Designing an antibody Fv against sulfurtransferase TusA

The target is sulfurtransferase TusA: MTTTKLDLTGLKCPLPALKTRKALKSVTPGDFLEVHCTDPLSVIDIPNLIRETGDKVEITERSDARIVFLIEKTNGTIDKSNNASPRT

The starting Fv, with heavy (HC) and light (LC) chains each numbered sequentially: VH: EVQLVQSGAEVKKPGASVKVSCKASGYTSRILGIHWVRQAPGQGLEWIGYIIAAIGKTTYRRKFQGRVTMTADTSTSTVYMELSSLRSEDTAVYYCARMGVWISNQYQDHYWGQGTLVTVSS VL: DVQVTQSPSSLSASVGDRVTITCRSSQSLNNFFGFPGLSWYLHKPGKAPQLLIYEASNRASGVPDRFSGSGSGTDFTLTISSLQPEDFATYYCQQHYNNVGTFGQGTKVEIK

Predicted starting complex, target first:
């Protein structure tokens, strides 16, 4: 299990989301991507991106200096159906 | 549904240690941001610290640094809080809690364990 | 560490009264991201705490609309517009600044 740090501090919309999407392509399912942001819009953009990719995300730090997202790369297919029966 | 289920009550002598477990069930992710909070009899809520289980990151309140250790077993979705060098004033109900800080969404993930009574007496 | 202090420590009120509890932080909770990291909880003996308000002013799911929160910076207020018998409890504010989740000392609300 590996956690990759991605430092996007100082970058502004749309760059944090674009670079996060690119980085996620290289992350192995079951591994983590830790994304560091300072753009206030990242609290909207990063969660929205992860909702699209079907991965999991949690905010692990929120301070004056930055916001940190921890993203779990899943092995799951993006749920494309409104009728899907998710487990738990 | 997410549940946080804690280990049972403990009775300890001064100077001993206690390790309380908190098992998350119904979770679809291995990211576990878990806080620990206690309440001594007749006292208010006291935040102890938190752990992010997936990466083992911990933050402890200064009062507890040196006496508290939080760990995780991600394979069982369980976090642990160990408090050492127990004193009578450590007698309290200990809670684990998920206190989501999701500021851009419509939901807040907010769940508490049932509490674990730890009694420290000679 | 950021400290939060509640006022009053306790109060006695009648059903139907408007109750106001204040929480004052040792430093501003308005951070660069624009959301105050302050929550309000209700706690009754023998039960886990219940979230009432998050981010200073948002009611948590299932919380009656008689509960409201307001404030920014260092000064925050919880208001119960018309106190009900089930509102007898201890109320806590909690700050979430810089990954520290410190609670106020609590306000005990007793129903006359």
């Amino acid at each position: 299990m590996t956690t990759t740090k991605l430092d996007l501090t100082g970058l502004k919309c749309p760059l944090p989301a674009l670079k996060t999407r690119k980085a996620l392509k290289s992350v192995t399912p079951g591994d983590f991507l830790e994304v560091h942001c300072t753009d206030p819009l990242s609290v909207i953009d990063i969660p929205n991106l992860i909702r699209e990719t079907g991965d999991k995300v949690e905010i692990t730090e929120r301070s004056d200096a930055r916001i940190v997202f921890l993203i779990e790369k899943t092995n799951g297919t993006i749920d494309k159906s409104n009728n899907a029966s998710p487990r738990t | 549904e997410v549940q946080l289920v804690q280990s049972g009550a403990e009775v300890k002598k001064p100077g001993a240690s206690v390790k309380v477990s908190c098992k998350a069930s119904g979770y679809t992710s291995r990211i576990l941001g878990i806080h620990w909070v206690r309440q001594a009899p007749g006292q208010g809520l006291e935040w102890i610290g938190y752990i992010i289980a997936a990466i083992g990151k911990t933050t402890y309140r200064r009062k507890f640094q040196g006496r508290v250790t939080m760990t995780a077993d991600t394979s069982t979705s369980t976090v642990y809080m160990e408090l050492s060098s127990l004193r009578s004033e450590d007698t309290a109900v200990y809670y684990c809690a998920r206190m989501g800080v999701w500021i851009s969404n419509q939901y807040q993930d907010h769940y508490w364990g049932q509490g674990t009574l730890v009694t420290v007496s000679s | 560490d950021v400290q939060v202090t509640q006022s009053p420590s306790s109060l006695s009120a009648s059903v139907g009264d408007r109750v106001t509890i204040t929480c004052r932080s040792s430093q501003s909770l308005n951070n660069f991201f624009g959301f105050p990291g302050l929550s309000w909880y209700l706690h009754k003996p023998g039960k886990a705490p219940q979230l009432l308000i998050y981010e200073a002013s948002n009611r948590a799911s299932g919380v009656p609309d008689r509960f409201s929160g307001s404030g920014s910076g260092t000064d925050f207020t919880l208001t119960i517009s018309s106190l009900q018998p089930e509102d007898f409890a201890t109320y806590y504010c909690q700050q979430h600044y810089n990954n520290v989740g410190t609670f106020g000392q609590g306000t005990k609300v007793e129903i006359k």

All structures and binding outcomes here are computational estimates, and none has been measured.

1. LC Asn31 to Ser changes a residue that grazes target Arg62, Ser63 and Asp64. The model expects binding to hold, so the starting design remains the reference, the best design so far. Serine makes no lasting contact, suggesting that the asparagine contributes little.

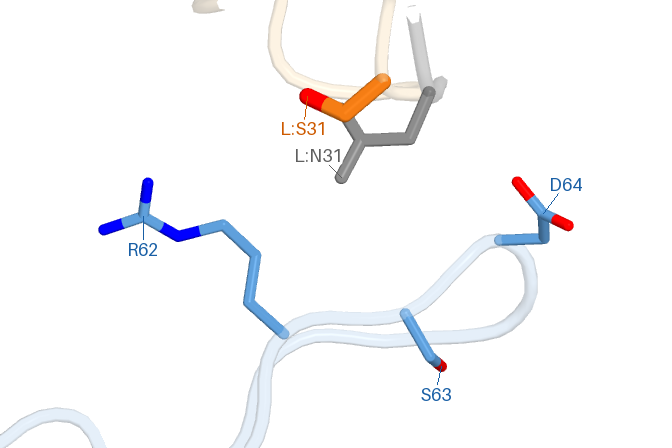
LC Asn31 to Ser, with the old side chain gray, the new one orange, and target Arg62, Ser63 and Asp64 blue. These views use one predicted model apiece and draw its polar contacts as dashes; some don't hold up in repeat predictions, and the text doesn't count them.

2. HC Ile31 to Phe accompanies LC Phe33 to Met, Glu55 to Arg and Asn98 to Gly. On the target, the isoleucine lies against Val57, Glu58, Leu70 and Glu72, and the phenylalanine against Thr38, Pro40, Arg66 and Ile67. The glutamate pairs with Arg62, and the asparagine touches Ser63. This sequence is predicted to bind more loosely and is dropped. LC Met33 reaches only target Pro40 and Leu41, and the salt bridge disappears. Reversing a charge beside Arg62 plausibly hurts, though no edit is isolated.

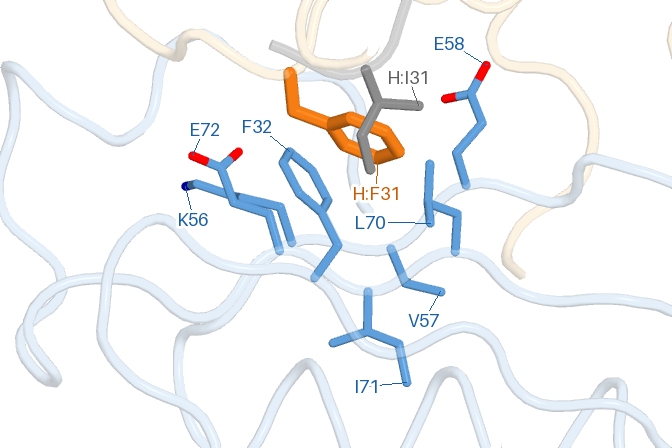
HC Ile31 to Phe, with target Lys56, Val57, Glu58, Leu70 and Glu72.

3. HC Gly33 to Thr, where glycine only brushes target Glu58, strengthens predicted binding and gives a new reference. Threonine hydrogen-bonds to Glu58, as HC Tyr27 now does too. The gain probably comes from supplying donors to that carboxylate.

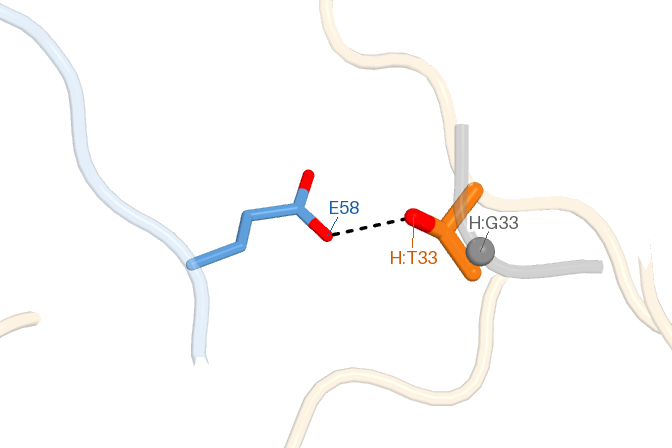
HC Gly33 to Thr, with target Glu58.

4. LC Tyr97 to Arg replaces a ring that touches and hydrogen-bonds to target Asp64. The prediction: no change in binding, so tyrosine stays. Arginine forms a salt bridge with Asp64, apparently an even trade of polar contacts.

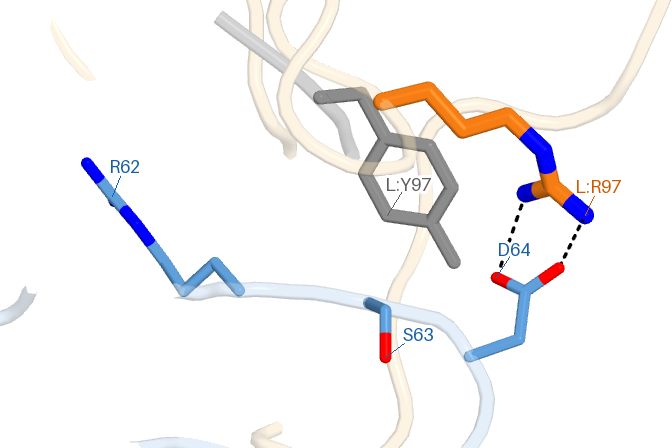
LC Tyr97 to Arg, with target Arg62, Ser63 and Asp64.

5. HC Ala54 to Pro and Ile55 to Thr join LC Phe32 to Ser and His96 to Phe. The HC pair touch target Phe32 and Leu70, LC Phe32 rests on target Thr38, Pro40 and Asp64, and the histidine has no stable partner. The computed outcome is an improvement, and all four enter the reference. The HC positions keep their partners, while LC Ser32 hydrogen-bonds to the target's Asp64 backbone and HC Lys57 gains a salt bridge to target Glu34. These polar contacts may help, but credit cannot be divided.

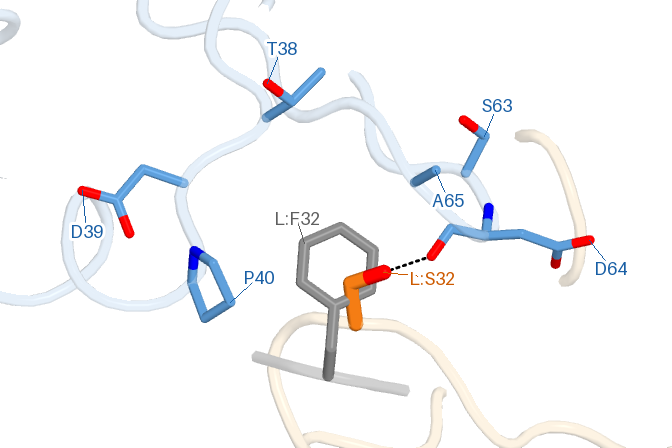
LC Phe32 to Ser, with target Thr38, Pro40 and Asp64.

6. HC Ser29 to Asn, Lys57 to His and Val101 to Leu come with LC Phe33 to Tyr. On the target, the serine hydrogen-bonds to Glu72, the lysine pairs with Glu34 and Glu61, the valine touches Ile59, and the phenylalanine covers the patch around Pro40 and Ile67. This variant's modelled binding is weaker than that of the reference, which stands. The hydrogen bond and salt bridges vanish, leucine scarcely reaches Ile59, and tyrosine covers less of the patch. Any of these losses could matter.

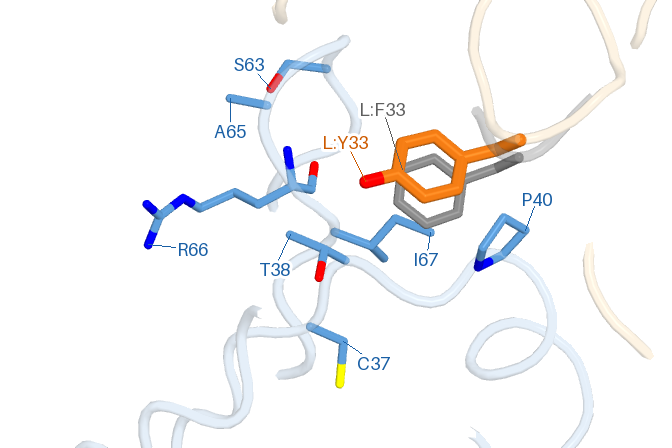
LC Phe33 to Tyr, with target Thr38, Pro40, Arg66 and Ile67.

7. HC Gln106 to Pro and LC Asn31 to Ser alter a glutamine that skims target Arg87 and Thr88 and an asparagine now resting on target Asp64. The model expects binding to rise, and both are kept. Neither new residue makes much contact, but HC Trp102 settles against target Ile59 and Arg62, and the LC Phe35 backbone bonds to that arginine. LC Ser32 loses its bonds to target Asp64. Proline restricts the backbone and may act by shaping its loop.

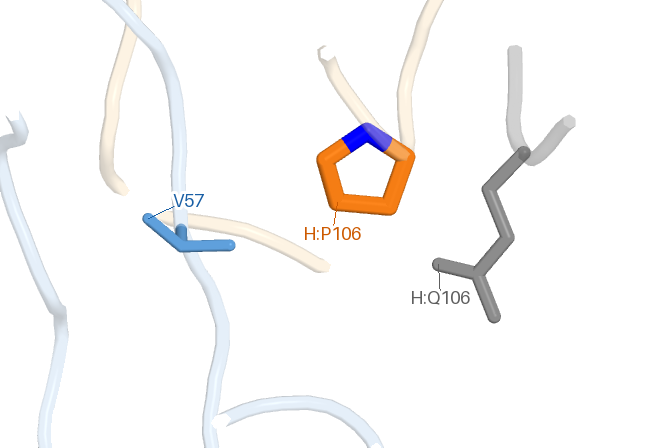
HC Gln106 to Pro, with target Val57 and the old binder overlaid on the new pose.

8. HC Trp102 to Val, Ser104 to Ile and Tyr107 to Gly accompany LC Tyr97 to Leu. The tryptophan lies on target Ile59 and Arg62, the serine makes glancing contacts, HC Tyr107 has no regular partner, and LC Tyr97 bonds to target Asp64. This sequence is predicted to bind far more loosely and is discarded. HC Val102 and LC Leu97 both lose hold of the target. Removing a broad ring and a hydrogen-bond donor is a likely cause, although the edits are not separated.

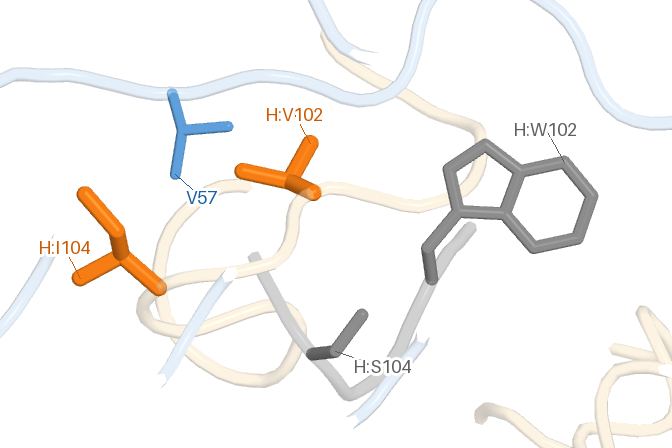
HC Ser104 to Ile and Trp102 to Val, with target Val57 and the old binder overlaid on the new pose.

9. HC Tyr107 to Phe, at a position without persistent target contact, leaves predicted binding as it is and is not adopted. Phenylalanine leans on target Lys56, but neither that contact nor the missing hydroxyl seems to count for much.

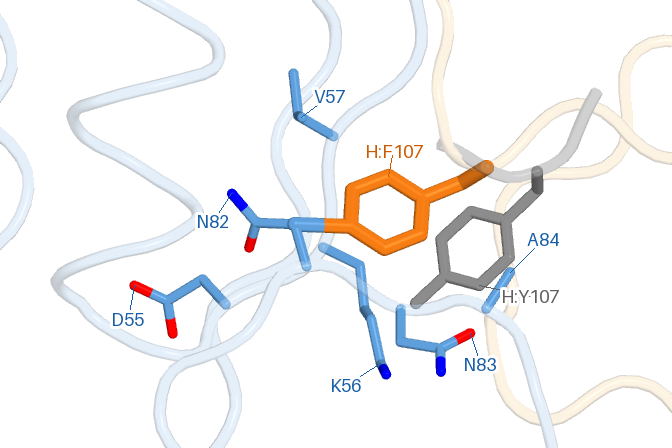
HC Tyr107 to Phe, with target residues including Asp55, Lys56 and Val57.

10. HC Pro106 to Gln reverts a residue that has no firm target contact. The prediction: a worse binder, so proline stays. Glutamine finds no partner either, while HC Trp102 and LC Phe35 lose their contacts with target Arg62. This isolates a benefit of proline, probably the positioning of other residues.

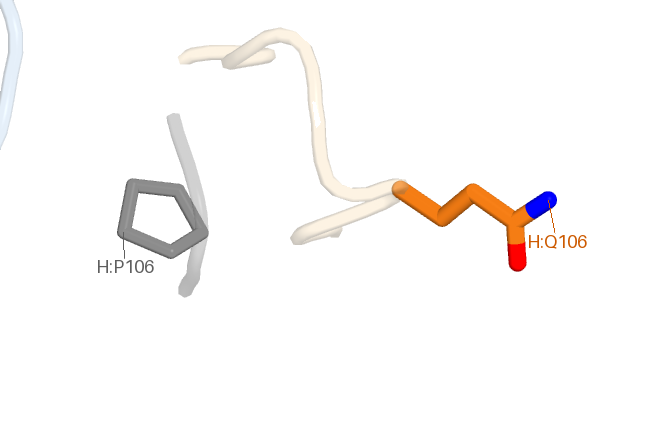
HC Pro106 to Gln, with the old binder overlaid on the new pose and no target residue near enough to draw.

11. HC Thr28 to Tyr enlarges a residue that grazes target Lys56. The computed outcome is no change, and the reference stands. Tyrosine also only grazes Lys56, so the added bulk appears to go unused.

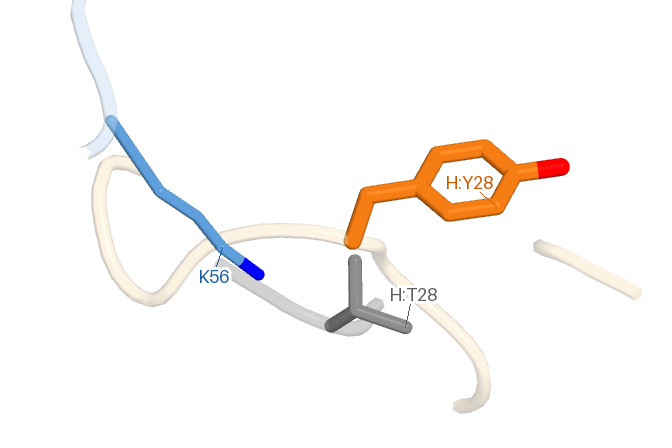
HC Thr28 to Tyr, with target Lys56.

12. HC Thr33 to Gln and Pro106 to Gln replace the threonine bonded to target Glu58 and the noncontacting proline. Modelled binding is on par with that of the reference, which is retained. HC Gln33 keeps the bond, adds another to the target's Ile59 backbone and touches its Thr60, while HC Ile103 gains packing. Since HC Pro106 to Gln alone is unfavorable, the longer donor at HC 33 seems to compensate.

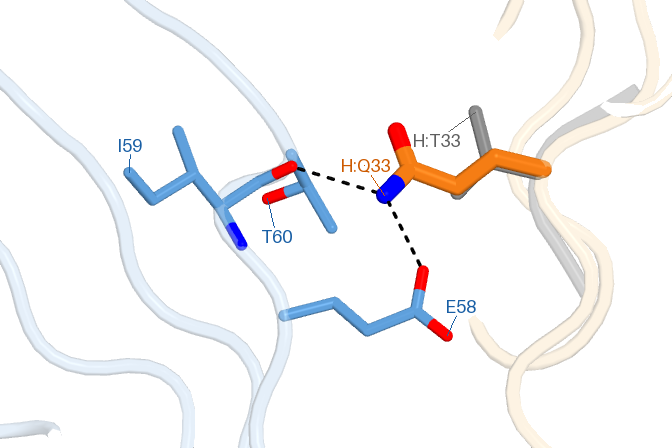
HC Thr33 to Gln, with target Glu58, Ile59 and Thr60.

13. HC Thr28 to Val and Arg30 to Thr join LC Ser31 to Thr and Phe33 to Arg. HC Arg30 contacts target Gly30, Phe32 and Glu72, LC Phe33 covers the target's Pro40 patch, and the other two touch only lightly. The model expects binding to fall sharply, and none is kept. HC Thr30 retains only target Glu72. LC Arg33 bonds to the target backbone but leaves its Pro40 and Val43. Polar bonds may be poor substitutes for this packing, though the cause is not isolated.

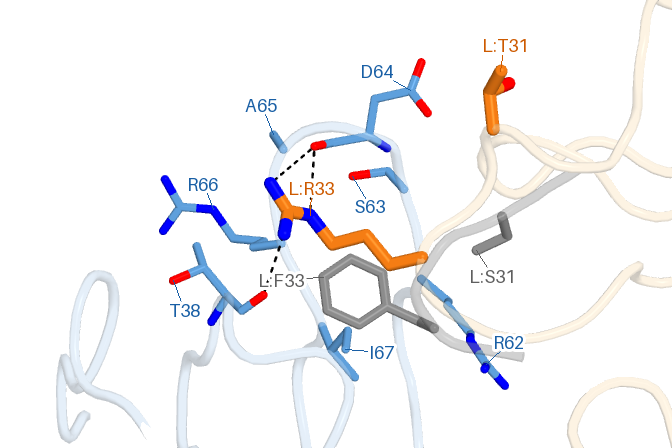
LC Phe33 to Arg and Ser31 to Thr, with target Thr38, Arg62, Asp64 and Ile67.

14. LC Phe35 to Trp and Asn99 to Tyr change two hydrogen-bond partners of target Arg62, the asparagine also touching target Glu61. This sequence is predicted to bind much more loosely and is set aside. Tryptophan preserves its position's backbone bond, whereas tyrosine rests on target Glu61 and Ser63 and loses the bond to the Arg62 backbone. That loss, or extra bulk at either site, may be responsible.

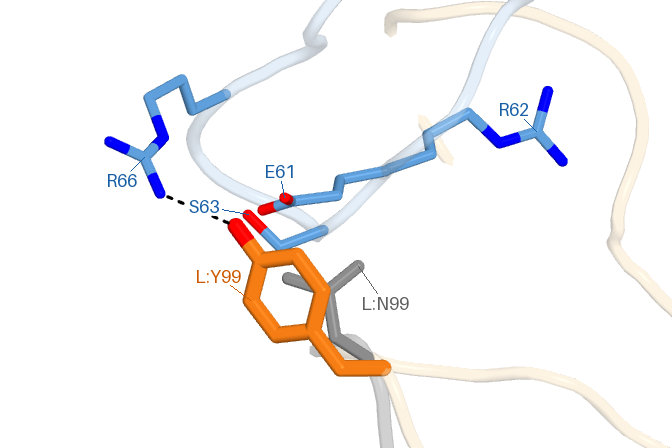
LC Asn99 to Tyr, with target Glu61, Arg62, Ser63 and Arg66.

15. HC Thr55 to Leu, at a residue lying against target Leu70, leaves expected binding unchanged, so threonine remains. Leucine keeps that contact and adds target Thr3, but HC Pro54 and Thr74 lose packing, perhaps cancelling any gain.

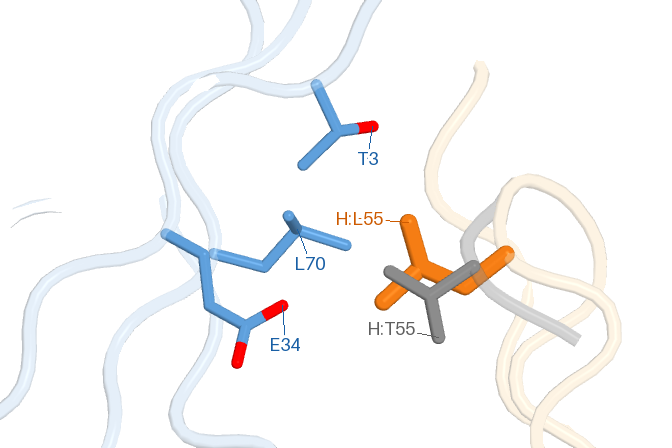
HC Thr55 to Leu, with target Thr3, Glu34 and Leu70.

16. HC Arg98 to Tyr replaces the salt-bridge partner of target Glu58. The prediction: a far worse binder, so arginine stays. Tyrosine still hydrogen-bonds to Glu58, but HC Ile31 loses some packing and LC Phe35 its bond to target Arg62. A neutral donor apparently cannot stand in for the charge here.

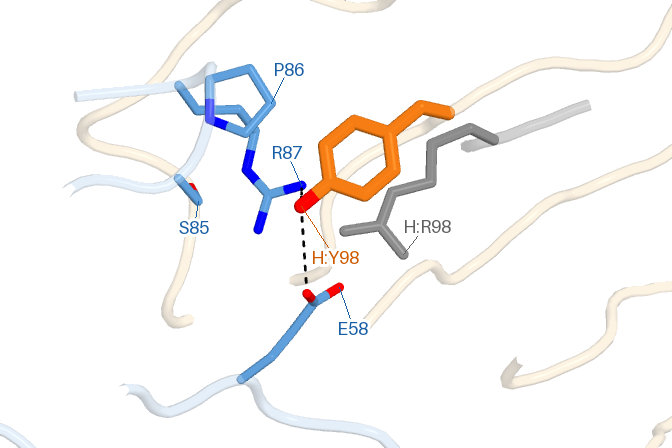
HC Arg98 to Tyr, with target Glu58, Ser85, Pro86 and Arg87.

The best design comes from trial 7 and is predicted to bind far better than the start. It carries HC Thr33, Pro54, Thr55 and Pro106 with LC Ser31, Ser32 and Phe96.

Its sequence is: VH: EVQLVQSGAEVKKPGASVKVSCKASGYTSRILTIHWVRQAPGQGLEWIGYIIAPTGKTTYRRKFQGRVTMTADTSTSTVYMELSSLRSEDTAVYYCARMGVWISNPYQDHYWGQGTLVTVSS VL: DVQVTQSPSSLSASVGDRVTITCRSSQSLNSSFGFPGLSWYLHKPGKAPQLLIYEASNRASGVPDRFSGSGSGTDFTLTISSLQPEDFATYYCQQFYNNVGTFGQGTKVEIK

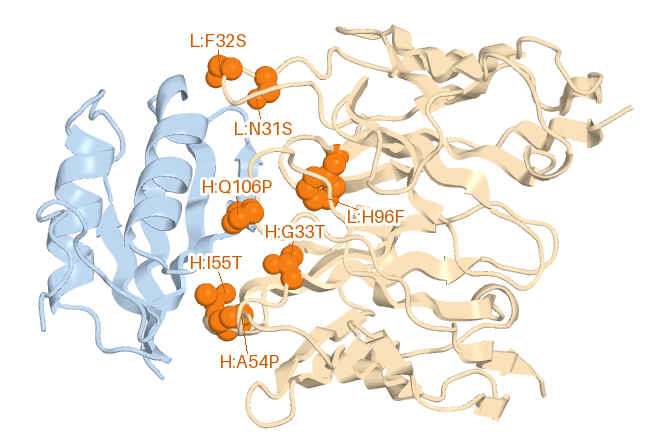
The final complex, with the target pale blue, the binder pale orange and side chains that differ from the start as orange spheres.

The predictions favor a binder that meets target Glu58 with a positive charge at HC 98 and a hydrogen-bond donor, threonine or glutamine, at HC 33. They also favor proline at HC 106, probably for loop shape.

Grouped edits give less certain support for tryptophan at HC 102 against target Ile59 and Arg62, and for phenylalanine at LC 33 on the target's Pro40 patch. The same holds for the charges of HC Arg30, HC Lys57 and LC Glu55, and for hydrogen-bonding side chains at LC 97 and 99.

The changes to avoid are removing salt bridges, shrinking the contacting rings at HC 102 and LC 33 or making the latter polar, and enlarging LC 35 and 99 together. Extra bulk at HC 28 or 55 brings no predicted gain.